The target is a carboxymuconolactone decarboxylase-like domain-containing protein: MSQRLDYYSKSPDAAKKYLEFNNILHKKPFLAEIGHLVTLRASQLNGCAFCVDMHVKEAKINGERELRLHHVAVWRESPLFSPRERAALEWTEVLTHLPPHGVPDAVFSRVREQLSEEDLADLSFMIIAINGWNRLGVAFQVVPGSADKLYGLEKANLS

The starting design is a 93-residue minibinder: GKKLSEEKREILKNFVDALKESDNYSSVALLFHYRWPDTITEETEEEGFEIIKEQYKKNGYDTEDPKTLKKIKRMVKAIRDGGFEELIEVVNE

Modelled complex:
């Protein structure tokens, strides 16, 4: 299987701006702390194998407990996530698969119990960003592991 | 002078290796530039040059060739200065 189209080279101005947007989000302390759970969950939901592959390897290299990574897909049934992490995961799911009549008030209220307005706004933009990356990865069939050399992901010992 | 951290040394080596493997040098350069904007500074430029040169040699390039050395020098300066457009030009030569 090979990638259908190289969107970095074919639309470089948009790609540049999207990368800049992404970088702003990853520098936010709250998102630096929990963003790997968010990006992994969104990538699972959108079926982006390249993205799941990369996020698991990066998280493991950065010291994330491997069992927690396996539990992300079933986080509701797992005791391994804090209330704040659970709120971030719930928000990730509801924004990735938007309900037909919007986000229920009960969901927003639960999330707001754990996340400040600022953290929630930042999280919402990160969810948007990863959903966009997932769509590009799926649409153009980006090959899992193809960025491993550049990002040094071989040391995750998962290939 | 100051030395590059082991992490930054690895990042530079990975960049060279990724360029060797890639059919699309522009994408590799773009991703590298935005992921690691501070790998080489004015104080670490000489060490950065030696690391990239050594990695070029490991990847089969002739590092005694003046044209290759000029390319590496331009690359190191582009990384130091954060010059994305110059980095793109260099990697496509």
């Amino acid at each position: 299987m090979s990638q259908r189209l190289d969107y970095y080279s074919k639309s470089p101005d948009a790609a540049k701006k999207y990368l800049e947007f992404n970088n702003i989000l990853h520098k936010k302390p709250f998102l630096a702390e929990i963003g790997h759970l968010v990006t992994l969950r969104a990538s699972q939901l959108n079926g982006c194998a390249f993205c799941v592959d990369m996020h698991v390897k990066e998280a493991k290299i950065n010291g994330e407990r491997e069992l927690r990574l396996h539990h992300v897909a079933v986080w509701r049934e797992s005791p391994l996530f804090s209330p704040r992490e659970r709120a971030a995961l719930e928000w990730t799911e509801v924004l990735t698969h938007l309900p037909p009549h919007g986000v229920p008030d009960a969901v927003f209220s639960r999330v707001r119990e754990q996340l400040s307005e600022e953290d929630l706004a930042d999280l919402s933009f990160m969810i948007i960003a990863i959903n966009g990356w997932n769509r590009l990865g799926v649409a153009f069939q980006v090959v899992p592991g193809s960025a491993d050399k550049l990002y040094g992901l071989e040391k995750a010992n998962l290939s | 002078g100051k030395k590059l951290s082991e992490e930054k040394r690895e990042i530079l080596k990975n960049f060279v290796d990724a360029l060797k493997e890639s059919d699309n040098y522009s994408s590799v350069a773009l991703l590298f530039h935005y992921r690691w904007p501070d790998t080489i500074t004015e104080e670490t430029e000489e060490e950065g040059f030696e690391i990239i040169k050594e990695q070029y040699k490991k990847n089969g390039y002739d590092t005694e060739d003046p044209k290759t050395l000029k390319k590496i020098k331009r690359m190191v300066k582009a990384i130091r200065d954060g010059g994305f457009e110059e980095l793109i030009e260099v990697v496509n030569e």

The site combines a largely nonpolar patch of the target (Tyr8, Leu19, Leu150 and Tyr151) with charged residues, including Asp6, Lys16, Glu20, Glu58 and Lys149. The binder meets it mainly through helices 1 and 2, with further contacts from loops and helix 5. Every binding outcome here is computed from the interface of a predicted structure, and nothing is measured. Each trial mutates the current lead, the best binder design so far.

## Trial 1: E10N and R35L

With E10N and R35L, predicted affinity falls sharply. Binder Glu10 in helix 1 originally forms a salt bridge with target Lys155, while Arg35 in helix 2 pairs with target Glu58 and rests against Tyr151. Both charges are removed and the binder cannot be placed reliably, but either mutation could be responsible.

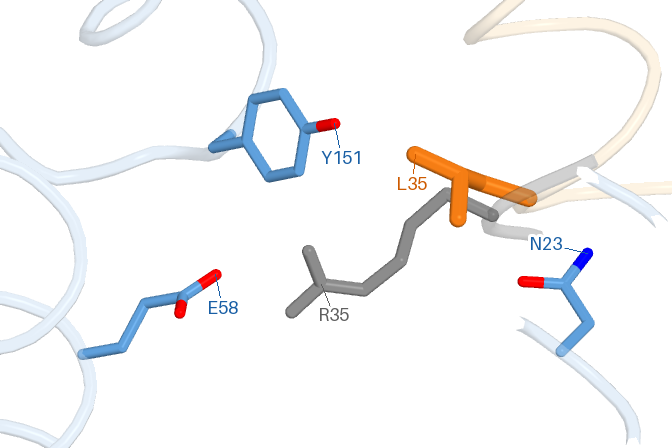
R35L is shown with the old side chain in gray, the new one in orange, and target Asn23, Glu58 and Tyr151 in blue. In every panel, a dashed line is a polar contact in that particular model; the text goes by what most predictions agree on, which may be fewer bonds.

## Trial 2: E21W

The E21W variant is predicted to bind much more weakly. Binder Glu21 in helix 1 lies along target Lys149 and pairs with its charge. The variant has no dependable bound arrangement, perhaps because a large hydrophobic group fits poorly beside this lysine.

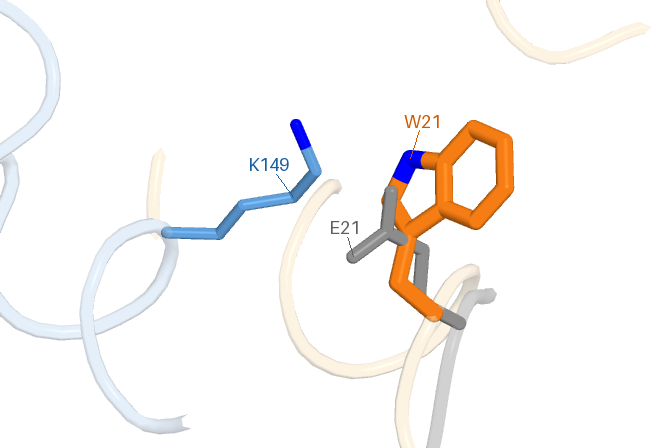
E21W is shown beside target Lys149.

## Trial 3: S27N

Predicted affinity falls with S27N. Binder Ser27 in helix 2 hydrogen-bonds to target Asp6 and sits against Tyr8, whereas asparagine only grazes them. Hydrogen bonds from binder Asn24 and Tyr34 to target Ser9 and Glu20 also disappear, suggesting that the longer side chain nudges the helix out of place.

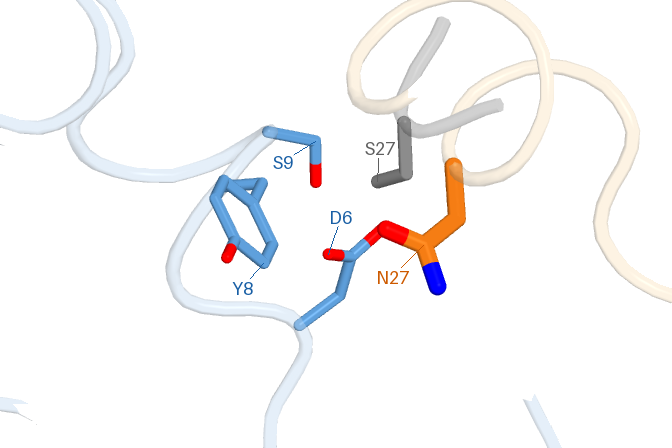
S27N appears with target Asp6, Tyr8 and Ser9.

## Trial 4: A18R

After A18R, predicted affinity falls steeply. Binder Ala18 in helix 1 sets its methyl group against target Leu150. A long, charged arginine probably does not suit this close nonpolar contact, although the modelled complex is too uncertain to confirm it.

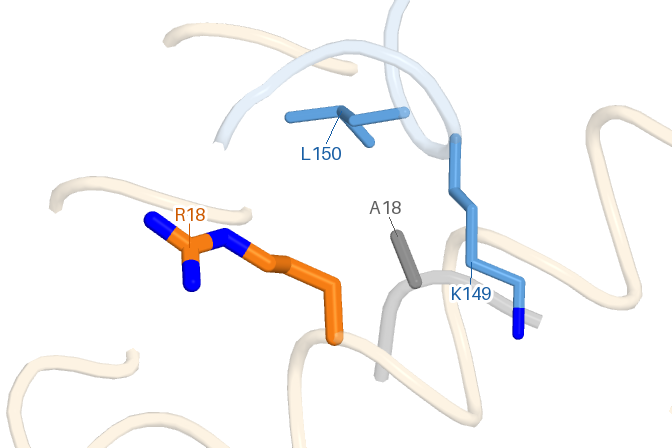
A18R is drawn near target Lys149 and Leu150.

## Trial 5: L31M and R35H

The design carrying L31M and R35H is predicted to bind far more weakly. Binder Leu31 in helix 2 nestles among target Tyr8, Leu19 and Leu150. Methionine changes that shape, while histidine is shorter than arginine and mostly neutral, a poorer partner for target Glu58. No reliable complex emerges, and the two effects cannot be separated.

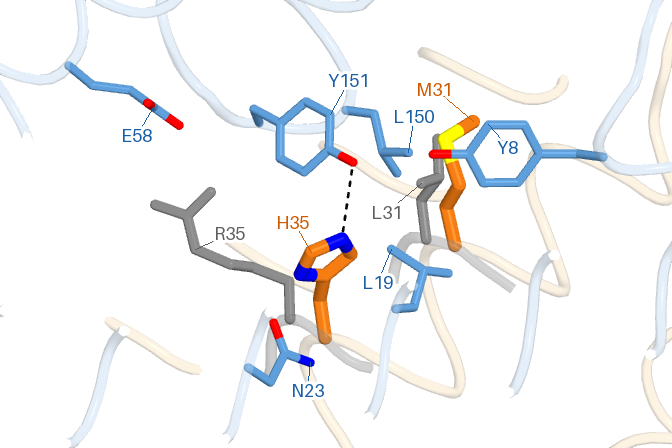
L31M and R35H are shown with target Tyr8, Leu19, Asn23, Glu58, Leu150 and Tyr151.

## Trial 6: R35H and W36T

Combining R35H with W36T brings a large fall in predicted affinity. Binder Trp36, in the loop after helix 2, covers target Leu150 and Tyr151. Threonine offers much less surface, and the neighboring arginine's charge goes too. Either loss might explain why the binder finds no convincing position.

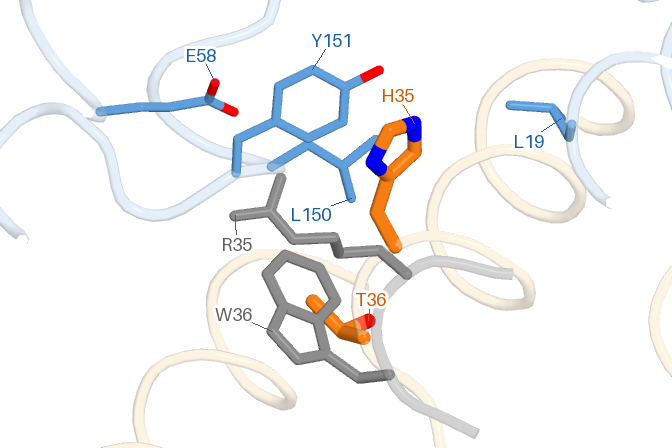
R35H and W36T appear beside target Leu19, Glu58, Leu150 and Tyr151.

## Trial 7: F15N and E21I

Predicted affinity falls a long way with F15N and E21I, both in helix 1. Binder Phe15 only brushes target Leu150, so its ring may mainly support the binder's fold. Isoleucine at position 21 puts a hydrophobic group by target Lys149. The binding geometry becomes uncertain, leaving the cause unresolved.

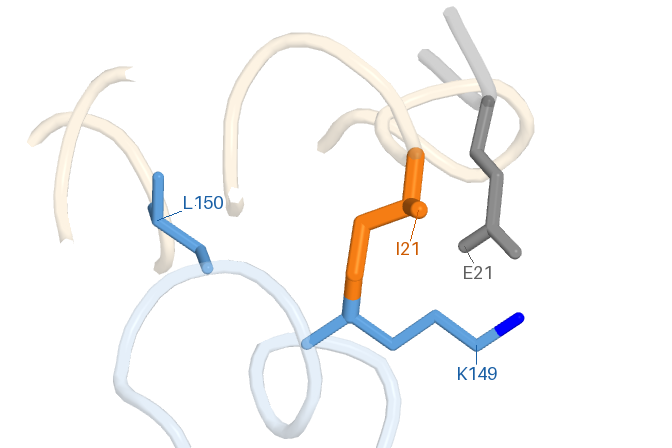
E21I is shown with target Lys149 and Leu150.

## Trial 8: W36F and E85D

With W36F and E85D, the binder is predicted to bind more tightly, and both mutations enter the current lead. Binder Phe36 stays against target Tyr151 but releases Leu150, while binder Leu31 and Phe32 gain contacts with target Tyr151 and Leu150, respectively. The smaller ring may let helix 2 settle onto the patch.

In helix 5, binder Asp85 loses the salt bridge that glutamate makes to target Lys16, and the bridge from binder Glu21 to target Lys149 also goes. Better packing may outweigh these losses, but neither mutation is tested alone.

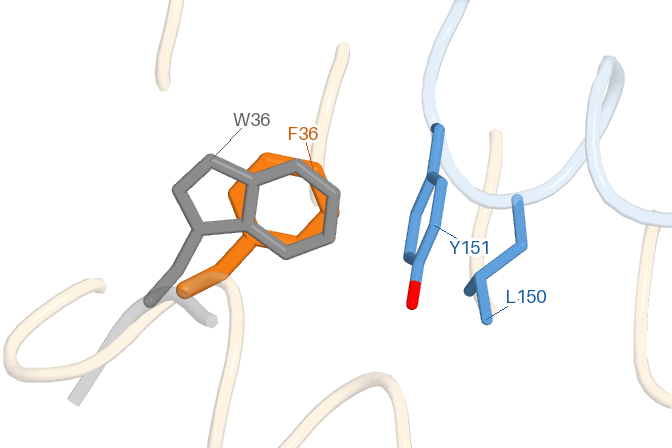
W36F is drawn beside target Leu150 and Tyr151.

## Trial 9: F84E

Predicted affinity rises with F84E, which is carried forward. Binder Phe84 in helix 5 leans on target Lys16. Glutamate preserves that contact and adds a salt bridge, so a complementary charge near the lysine is a plausible source of the gain.

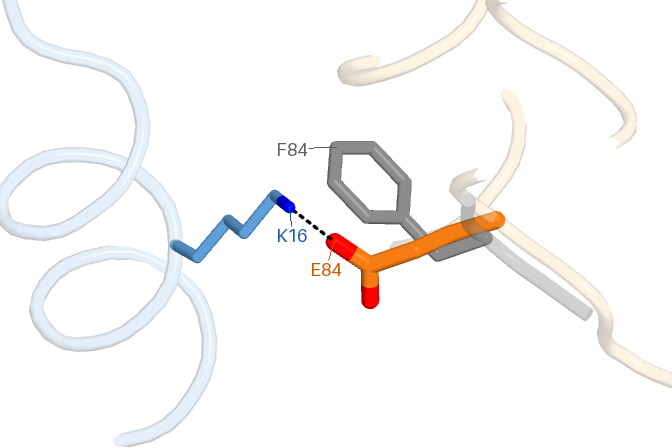
F84E appears next to target Lys16.

## Trial 10: R35H

On its own, R35H makes predicted affinity fall sharply. Binder His35 still touches target Tyr151 and even hydrogen-bonds to it, but the salt bridge to target Glu58 is gone. Binder Asp17 and Val28 also lose their hold on target Lys149 and Leu150. Arginine's reach and charge therefore seem important, which fits trials 1, 5 and 6.

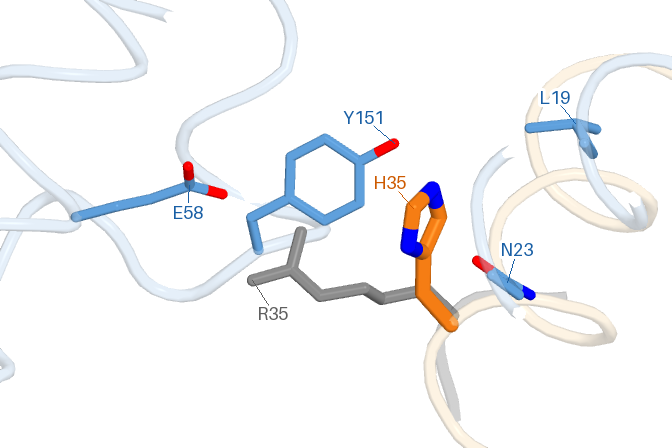
R35H is shown among target Leu19, Asn23, Glu58 and Tyr151.

## Trial 11: H33S

The H33S variant is predicted to bind more tightly and becomes the current lead. Neither histidine nor serine at this helix 2 position makes a consistent contact with the target, and binder Glu84 loses its salt bridge to target Lys16. The contacts do not explain this gain.

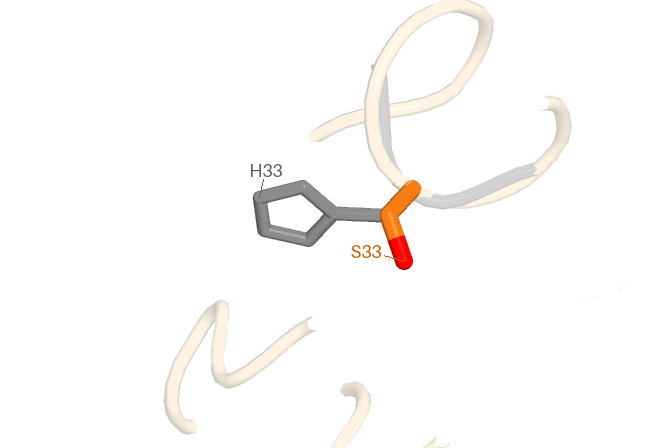
H33S is shown with no target residue close enough to draw.

## Trial 12: N14E

N14E causes a steep fall in predicted affinity. Binder Asn14 in helix 1 only skims target Lys149, Leu150 and Gly152, yet the glutamate variant cannot be positioned with confidence. Such light contacts give no clear reason, and a nearby lysine evidently does not guarantee that an acid will help.

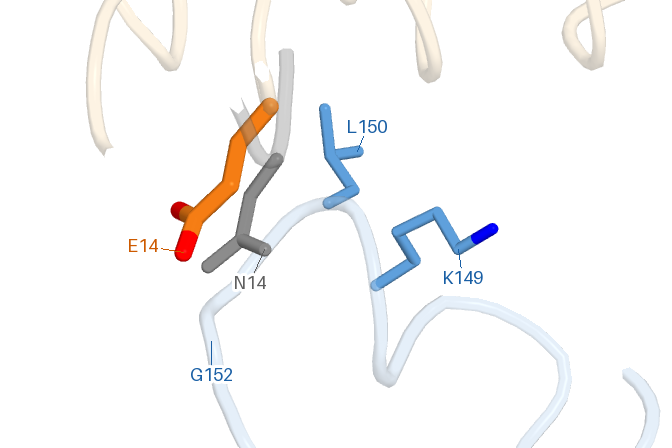
N14E appears with target Lys149, Leu150 and Gly152.

## Trial 13: L31T

With L31T, the design is predicted to bind much more weakly. Binder Leu31 spans target Tyr8, Leu19 and Leu150 at the heart of the nonpolar patch. The shorter, more polar threonine probably cannot fill this space, and no trustworthy complex results.

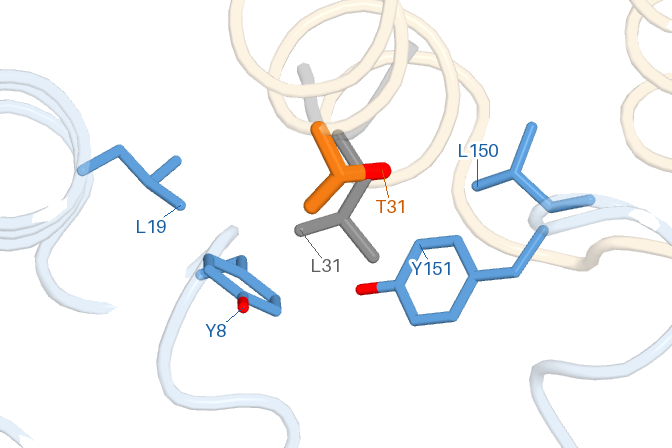
L31T is drawn among target Tyr8, Leu19, Leu150 and Tyr151.

## Trial 14: E21Y and L31F

Predicted affinity falls heavily when E21Y accompanies L31F. Aromatic rings replace both the binder glutamate lying on target Lys149 and the leucine seated in the nonpolar patch. Either could crowd the interface, but the variant's placement is too doubtful to tell.

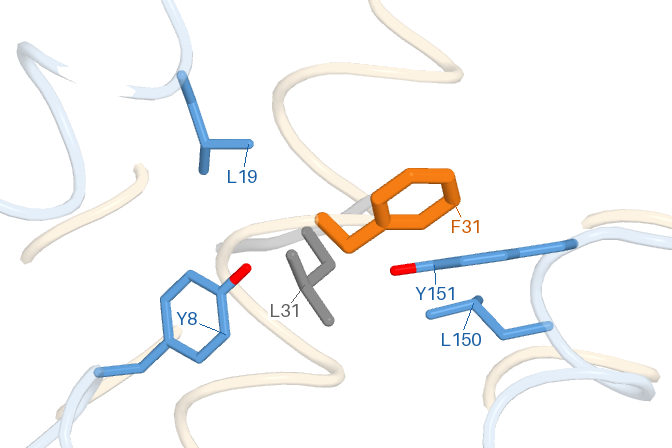
L31F is shown with target Tyr8, Leu19, Leu150 and Tyr151.

## Trial 15: N14Y and Y34W

Together, N14Y and Y34W give a design predicted to bind far more weakly. Binder Tyr34 in helix 2 lies across target Lys16, Leu19 and Glu20, hydrogen-bonds to Glu20, and makes a backbone hydrogen bond to target Asn23. Tryptophan is larger and lacks the hydroxyl, while tyrosine adds bulk at binder position 14. Either change may account for the lack of a well-defined complex.

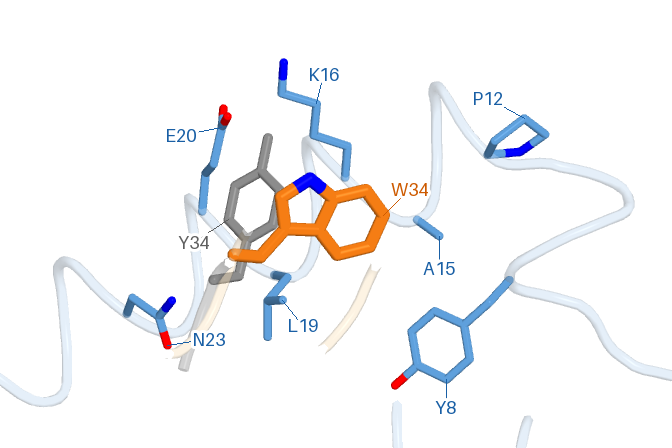
Y34W appears with nearby target residues, including Lys16, Leu19, Glu20 and Asn23.

## Trial 16: F36E and E84D

With F36E and E84D, predicted affinity falls greatly. Binder Glu36 loses the ring's contact with target Tyr151. Binder Asp84 forms a salt bridge to target Lys16, which Glu84 hardly reaches in the current lead. The lost aromatic packing is the likelier cause, though the pair does not isolate it.

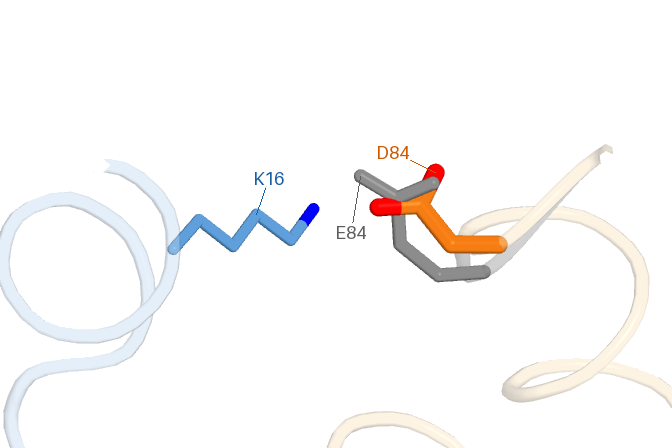
E84D is drawn next to target Lys16.

## Trial 17: F15Q

The F15Q variant is predicted to bind much more weakly. Both side chains make only glancing contact with target Leu150, but binder Val28 now loses its packing against that leucine. Binder Phe15 may act indirectly by holding helices 1 and 2 in position, an idea consistent with trial 7.

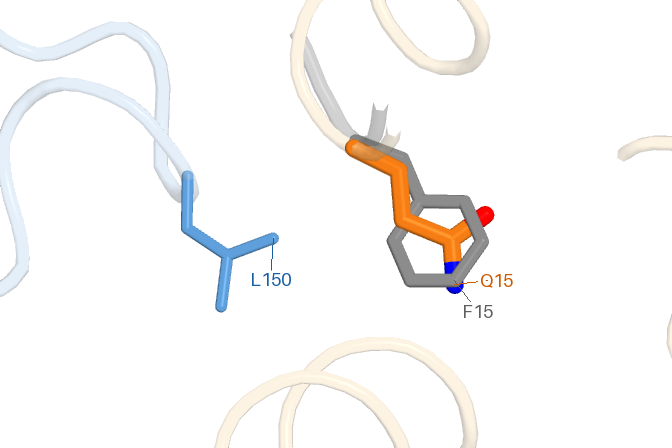
F15Q is shown near target Leu150.

## Trial 18: A18Y and R35D

Predicted affinity falls sharply with A18Y and R35D. Binder Tyr18 touches target Ser146, Ala147 and Leu150 and hydrogen-bonds to the Ser146 backbone, while binder Asp35 hydrogen-bonds to target Asn23 and Tyr151. However, the salt bridge to target Glu58 disappears, and binder Val28 and Phe32 come away from target Leu150. The new contacts apparently cannot make up for those lost.

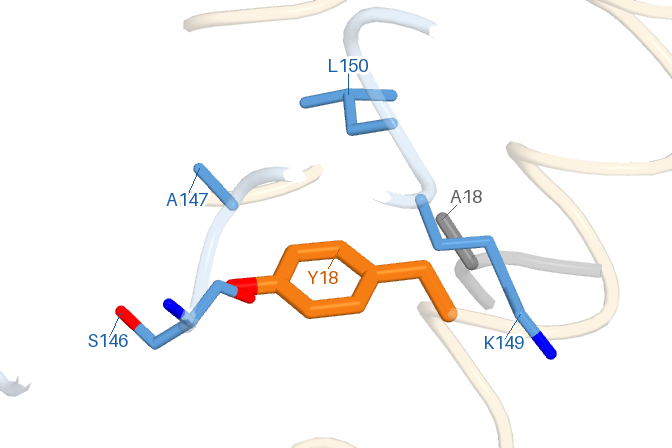
A18Y appears with target Ser146, Ala147, Lys149 and Leu150.

## The resulting design

The best design is the lead from trial 11, which carries H33S, W36F, F84E and E85D. It is predicted to bind far more tightly than the start. In its confidently modelled interface, binder Asp85 supplies the salt bridge to target Lys16.

Its sequence is: GKKLSEEKREILKNFVDALKESDNYSSVALLFSYRFPDTITEETEEEGFEIIKEQYKKNGYDTEDPKTLKKIKRMVKAIRDGGEDELIEVVNE

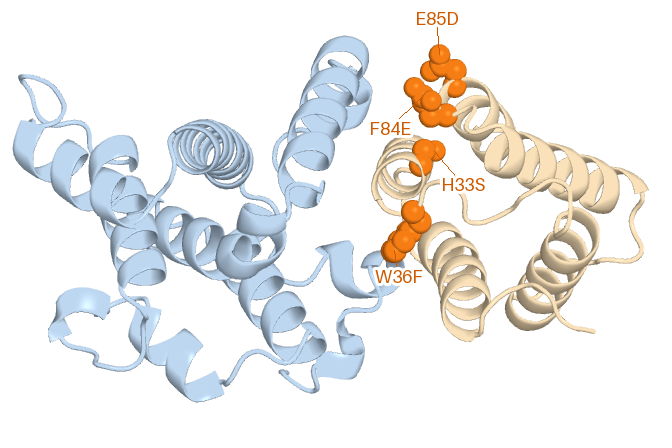
The whole final complex shows the target in pale blue and the binder in pale orange, with side chains that differ from the start as orange spheres.

The predictions favor a binder whose helix 2 lays Val28, Leu30, Leu31 and Phe32 over target Tyr8, Leu19 and Leu150, followed by an aromatic residue at position 36 against target Tyr151. Around that core, they favor well-matched polar partners: a small Ser27 for target Asp6, Tyr34 for target Glu20, and a long, positive Arg35 for target Glu58. Acidic side chains at binder positions 84 and 85 appear to suit target Lys16, and serine is preferred to histidine at position 33 for reasons that remain unclear.

In binder helix 1, the predictions favor keeping Asn14, a hydrophobic Phe15, a small Ala18 and Glu21. They argue against bulk at position 18, hydrophobic replacements at 21, polar ones at 15, 31 or 36, and trading the charge of Arg35 for extra hydrogen bonds.